Side-chain replacements in a minibinder against a Bacteroidales transposase

Target, a Bacteroidales transposase or one domain of it: MNNSIFNDFVVHFATASITSLVESFNSQVGNRGFTSARAAHDVALIRELIRRGIDVSAVYDGKWISFAKRVVLNNNKLEIAG

Starting binder, 88 residues: MSEELEKLLKEAEGNIKAQIRILGYLAENIGKYSKEEILEVLEALGEEFKKINEEVAFFFQAPRDIEGDEDFKNFLKFLEEFLKEKFQ

The site combines a helical face of the target (F6, S36, A39, V43, R47) with its N-terminus and two loops, one carrying R32 and F34, the other running from Y60 to F67. Binder helix 4 lies across the helical face and reaches the second loop, where helix 3 meets target K63 and W64. Binder helix 5 and the loop before it surround target F34, and the far end of that helix reaches the target's N-terminus.

All structures and binding outcomes here are computed predictions, with no experimental measurement behind them. Each mutant is made from the template, meaning the best design so far, and compared with it. Replacements are always in the binder.

Mutant 1. With D65I and F82T, predicted binding comes out far weaker than for the template. In the template, D65 on helix 4 hydrogen-bonds to the backbone of target F67, and F82 on helix 5 rests against target N3. Isoleucine cannot make that side-chain bond, and threonine offers much less surface than a phenyl ring. The mutant cannot be placed reliably on the target, and either replacement could be responsible. Both are dropped.

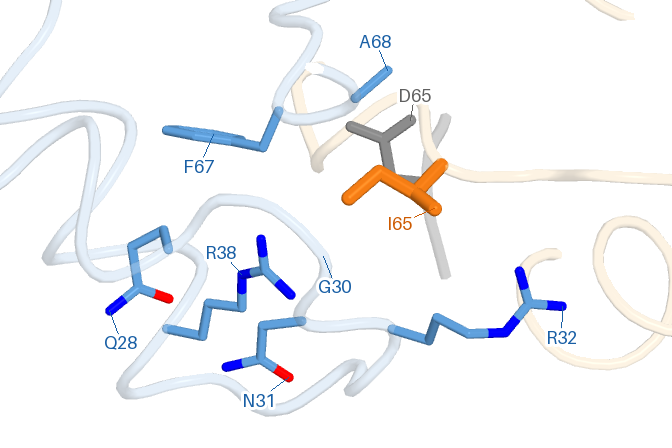
D65I near target R38, F67 and A68, with the old side chain in gray, the new one in orange and target residues in blue. The close-ups each come from a single predicted structure, whose polar contacts are dashed; the text follows the consensus of the predictions, so the two can differ.

Mutant 2. Under L42F and F78V, modelled binding is much worse, again with no dependable docked structure. Binder L42 on helix 3 only grazes target W64, whereas F78 on helix 5 lies against target N2, F34, S36 and A39. Valine probably cannot fill that space, though a bulkier residue at 42 might also disturb the binder's fold. The template is unchanged.

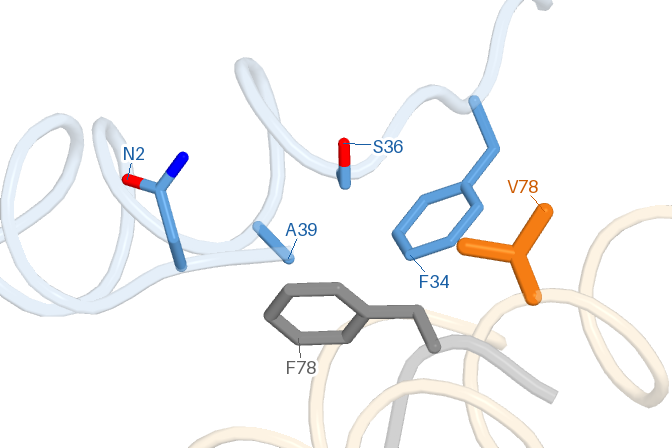
F78V with target N2, F34, S36 and A39.

Mutant 3. The A62M replacement greatly boosts predicted affinity. Alanine at this helix 4 position makes no lasting contact, while methionine reaches target F34, R38 and A39. A larger nonpolar side chain appears to fill room left vacant at the interface. Helix 5 also adjusts: binder F78 and F82 pick up target M1, while binder D71 and N74 stop packing against target F34 and F78 leaves target N2. This mutant becomes the template.

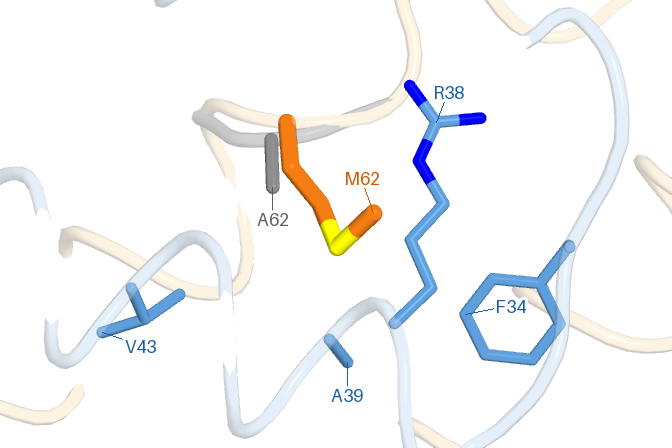
A62M with target F34, R38, A39 and V43.

Mutant 4. Following F82V, the complex is predicted to be far less stable. The ring of binder F82 covers target M1 in the template, and with valine the model finds no convincing arrangement of the two chains. A short, branched side chain may fail both to reach the N-terminus and to support helix 5. Phenylalanine stays.

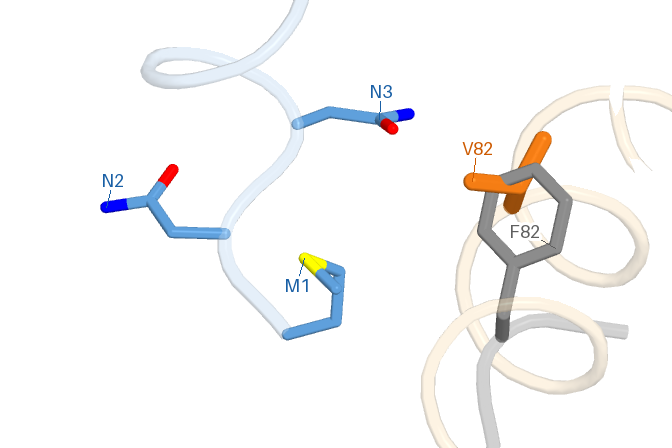
F82V with target M1, N2 and N3.

Mutant 5. It seems that F60L and F82V, placed together in the template, are strongly unfavorable to predicted binding. Position 60 on helix 4 stays marginal, skimming target W64 as phenylalanine and target K63 and W64 as leucine. Binder V82 loses target M1, binder E55 comes off target F6, and binder F58 comes off target I50 and Y60. F82V alone is already very costly, so little can be said of F60L except that it brings no rescue. Neither is kept.

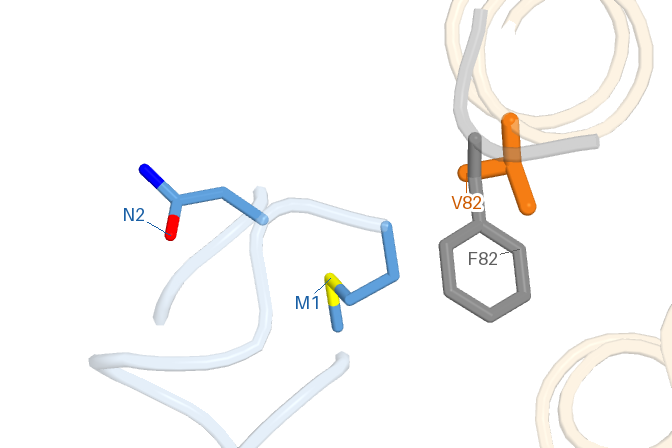
F82V with target M1 and N2.

Mutant 6. With D65Q, computed binding comes out weaker than for the template. Glutamine keeps the aspartate's contacts with target F67 and adds hydrogen bonds to target S66 and the A68 backbone. Elsewhere, binder D71 loses its bond to the target F34 backbone, and binder F78 and F82 leave target M1, although some packing on target F34 and N2 returns. The longer side chain may win its local bonds at the cost of how helix 5 sits. D65 remains in the template.

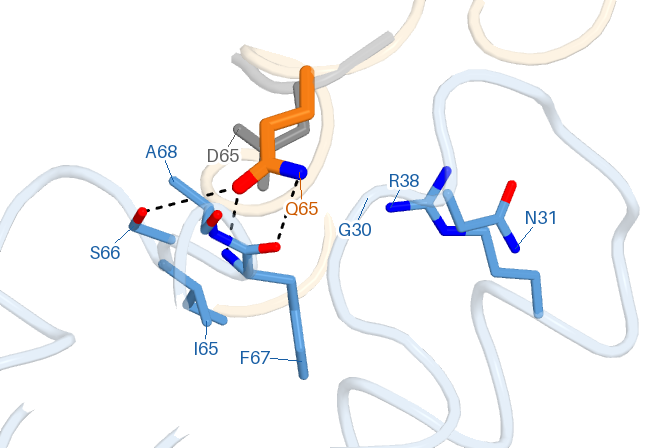
D65Q with target R38, S66, F67 and A68.

Mutant 7. Under D71E, predicted binding is much worse. Binder D71 on helix 5 sits against target G33 and hydrogen-bonds to the backbone of target F34, whereas glutamate merely brushes target R32 and F34. The backbone pairing of binder E67 with target R32 also goes, as does the packing of binder F58 on target V43 and binder F59 on target A39. New contacts with target N3, D61 and A68 do not compensate. Since the charge is the same, side-chain length is the likely problem. The replacement is discarded.

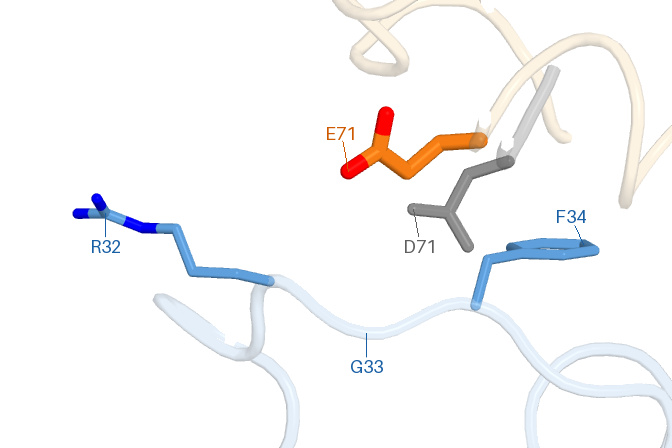
D71E with target R32, G33 and F34.

Mutant 8. The M62I replacement leaves predicted affinity about where it is. Isoleucine keeps the contact with target A39 but gives up the methionine's contacts with target F34 and R38. Given the large gain over alanine in mutant 3, nonpolar bulk near target A39 may matter more than exact shape or reach. The template keeps M62.

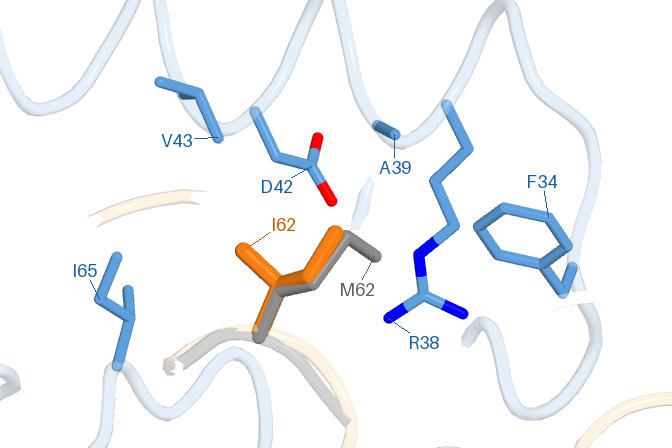
M62I with target F34, R38, A39 and V43.

Mutant 9. Following I66Q, the modelled complex is far less stable. Binder I66, in the loop between helices 4 and 5, packs against the target F34 ring, while glutamine makes only glancing contact with target N31, R32, F34 and R38. Binder E67 loses its backbone bond to target R32, binder D71 leaves target G33, and binder Q61 stops packing against target I65. A polar amide is probably a poor partner for that ring, letting the neighboring contacts loosen. I66 is retained.

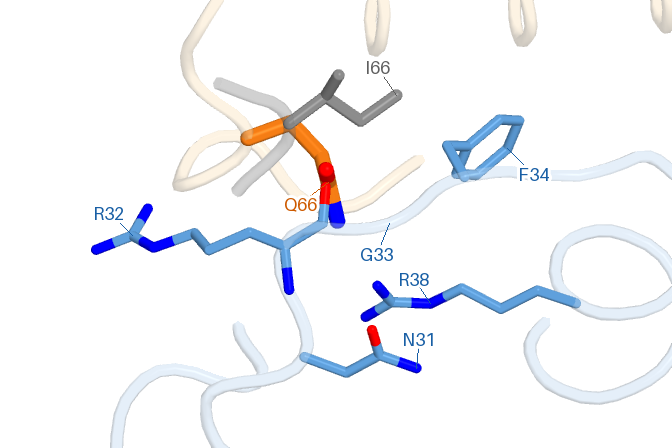
I66Q with target N31, R32, F34 and R38.

Mutant 10. It seems that F58L and K86E, placed in the template, are favorable to predicted binding. On helix 4, leucine keeps target V43 and Y60 and trades target I46 and I50 for R47. On helix 5, K86 has no settled partner, but glutamate lies against target M1 and N2 and hydrogen-bonds to the N2 backbone. An acid plausibly suits the positively charged N-terminus better than lysine does. Binder V56 gains contact with target M1 as F78 gives it up. The two effects cannot be separated, and both replacements enter the template.

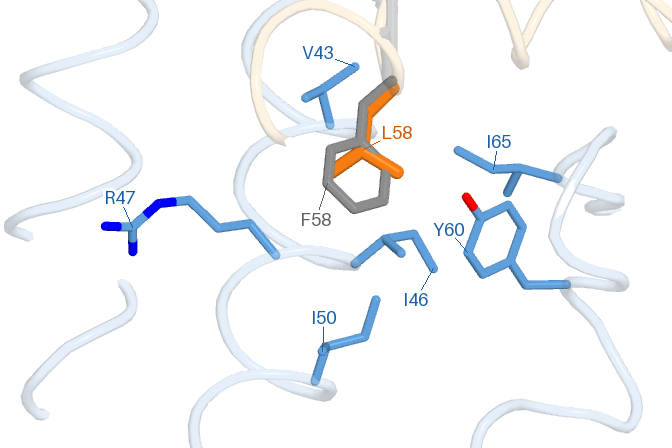
F58L with target V43, I46, R47, I50 and Y60.

Mutant 11. With P63A and D65S, predicted binding comes out stronger than for the template. Both lie on helix 4. Alanine retains little of the proline's contact with target W64, and serine exchanges the aspartate's contacts with target F67 for a hydrogen bond to target R38. Binder M62 now also reaches target D42 and V43. Removing a proline may relax the helix, and a small polar residue may fit position 65 well, but neither is tested alone. Both are carried forward.

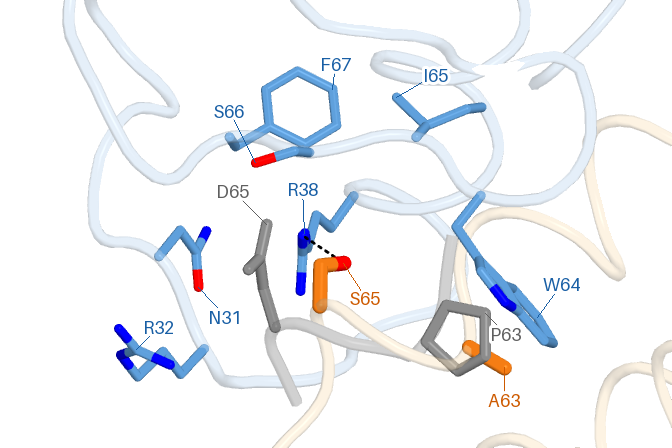
P63A and D65S with target R38, W64 and F67.

Mutant 12. Under F59M and A63N, computed binding is much worse, and no trustworthy complex emerges. In the template, F59 on helix 4 sits in a nonpolar patch formed by target M1, F6, A39 and V43, while A63 hardly meets target W64. Losing the rigid ring is a plausible cause, but asparagine is a poor helix former and could contribute. The template stands.

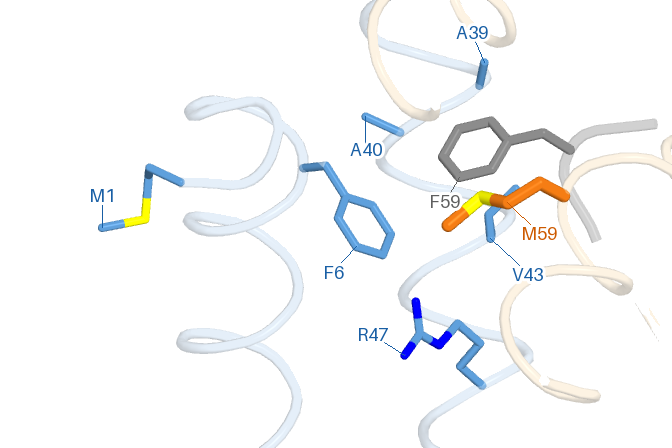
F59M with target M1, F6, A39 and V43.

Mutant 13. The F59Y replacement compromises predicted affinity. Tyrosine still touches target A39 and V43 but loses target M1 and F6. Along helix 5, binder D71 stops packing on target F34, F82 leaves target N3, and E85 loses a backbone hydrogen bond with target N2. The added hydroxyl is probably hard to accommodate in this nonpolar patch. F59 is kept.

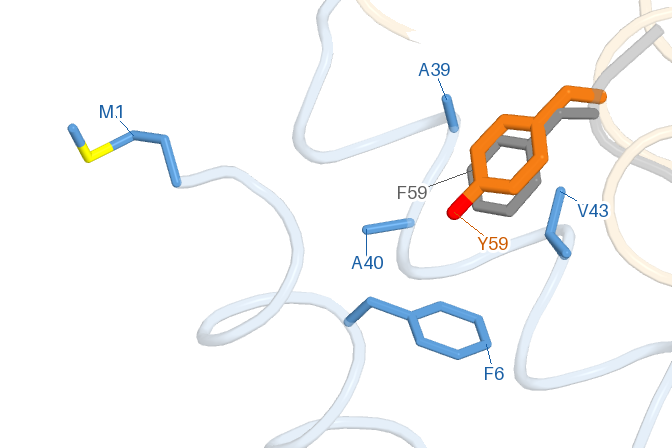
F59Y with target M1, F6, A39 and V43.

Mutant 14. Following Q61A and E85V, the complex is predicted to be about equally stable. Alanine on helix 4 gives up the glutamine's hydrogen bonds to target Y60 and G62, yet packs against target Y60, W64 and I65 and preserves the backbone-to-backbone bond with I65. On helix 5, valine packs against target N2 in place of a backbone hydrogen bond. Binder D71 also loses its bond to target F34. Unless opposing effects cancel, neither original side chain is essential. Neither replacement is adopted.

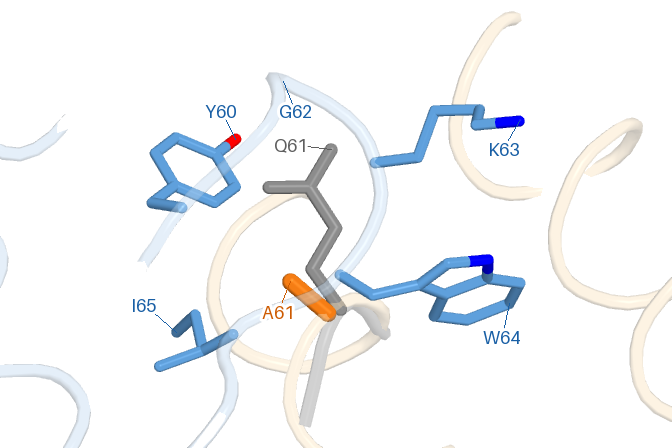
Q61A with target Y60, G62, W64 and I65.

Mutant 15. It seems that L58M, placed in the template, is inconsequential for predicted binding. Methionine keeps target V43 and exchanges target R47 and Y60 for I46 and I65, while binder M62 slips off target R38. This mostly nonpolar surface apparently accepts either aliphatic shape. The template keeps L58.

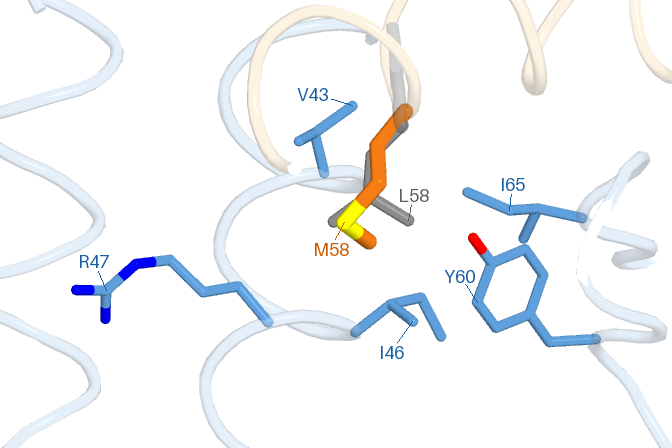
L58M with target V43, I46, R47, Y60 and I65.

Mutant 16. With E47Q, modelled binding comes out about equal to that of the template. On helix 3, glutamate only skims target G62, and glutamine skims target G62 and K63. The charge at this edge position seems to contribute little. E47 stays.

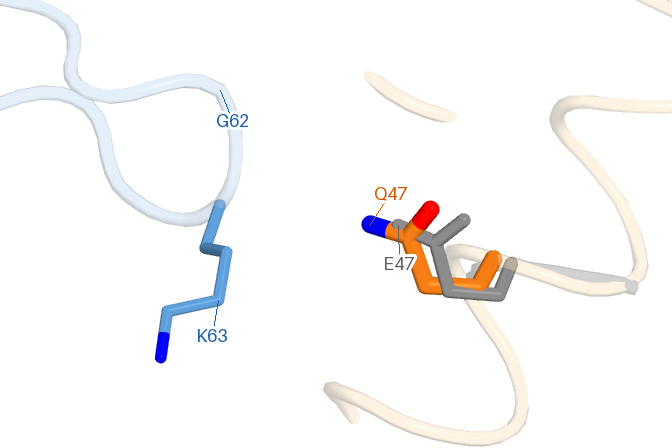
E47Q with target G62 and K63.

Mutant 17. Under L39Y and N53K, predicted binding is essentially unaffected. Tyrosine on helix 3 rests against target W64 as leucine does, and loop position 53 stays at the fringe of target M1. Binder E55 shifts its packing from target R47 to M1, and binder M62 leaves target D42 and V43. Neither new side chain finds a new partner, which may explain the lack of gain. The template is unchanged.

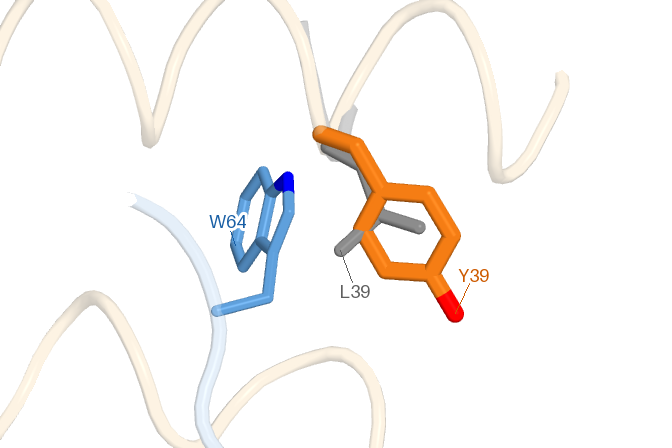
L39Y with target W64.

Mutant 18. The L58T and E86Q replacements together compromise predicted affinity. Threonine keeps target V43 and R47 and adds a hydrogen bond to R47, but no longer reaches target Y60. Glutamine loses the glutamate's hold on target M1 and N2 and only grazes N3. Binder V56 and F82 also lose contact with target M1 and N3, respectively. Less nonpolar bulk at 58, the missing charge at 86, or both could account for the decline. Neither is kept.

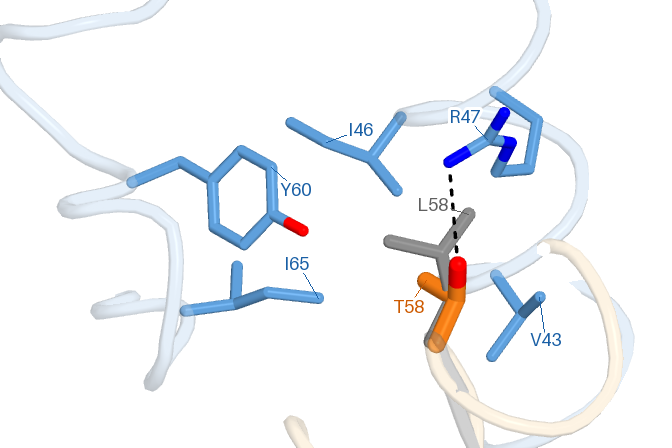
L58T with target V43, I46, R47 and Y60.

The best design overall is mutant 11, which carries F58L, A62M, P63A, D65S and K86E. Its predicted binding is far better than that of the starting binder, and its interface is modelled with confidence.

Final binder: MSEELEKLLKEAEGNIKAQIRILGYLAENIGKYSKEEILEVLEALGEEFKKINEEVALFFQMARSIEGDEDFKNFLKFLEEFLKEEFQ

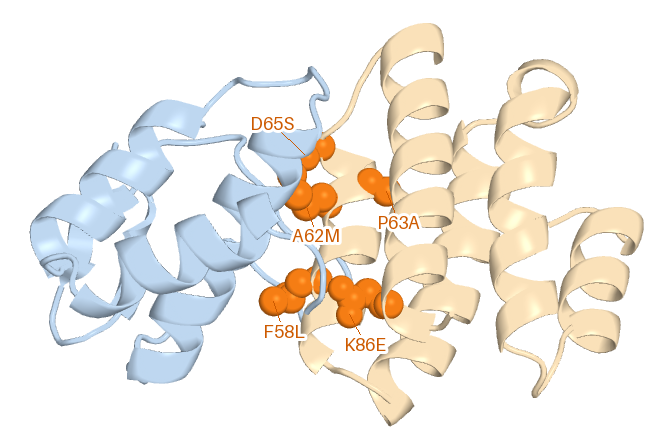
The final complex, with the target in pale blue, the binder in pale orange and the side chains that differ from the start as orange spheres.

Against the target's helical face, the predictions favor nonpolar side chains on binder helix 4: phenylalanine over tyrosine at 59, methionine or isoleucine over alanine at 62, and leucine or methionine at 58. Around target F34, they favor a hydrophobic residue at 66 and the short aspartate at 71, alongside the backbone pairing of binder E67 with target R32. F78 is best left in place, though its only replacement comes as part of a pair. At the target's N-terminus, they favor the ring of F82 and, on the evidence of paired replacements, glutamate at 86. Alanine at 63 and serine at 65 are likewise supported only together.

Binder positions 39, 47, 53, 61 and 85 appear to tolerate the replacements tried. The predictions argue against shrinking the ring at 82, adding polarity at 59 or 66, and lengthening the side chain at 65 or 71, even where the longer residue makes new hydrogen bonds.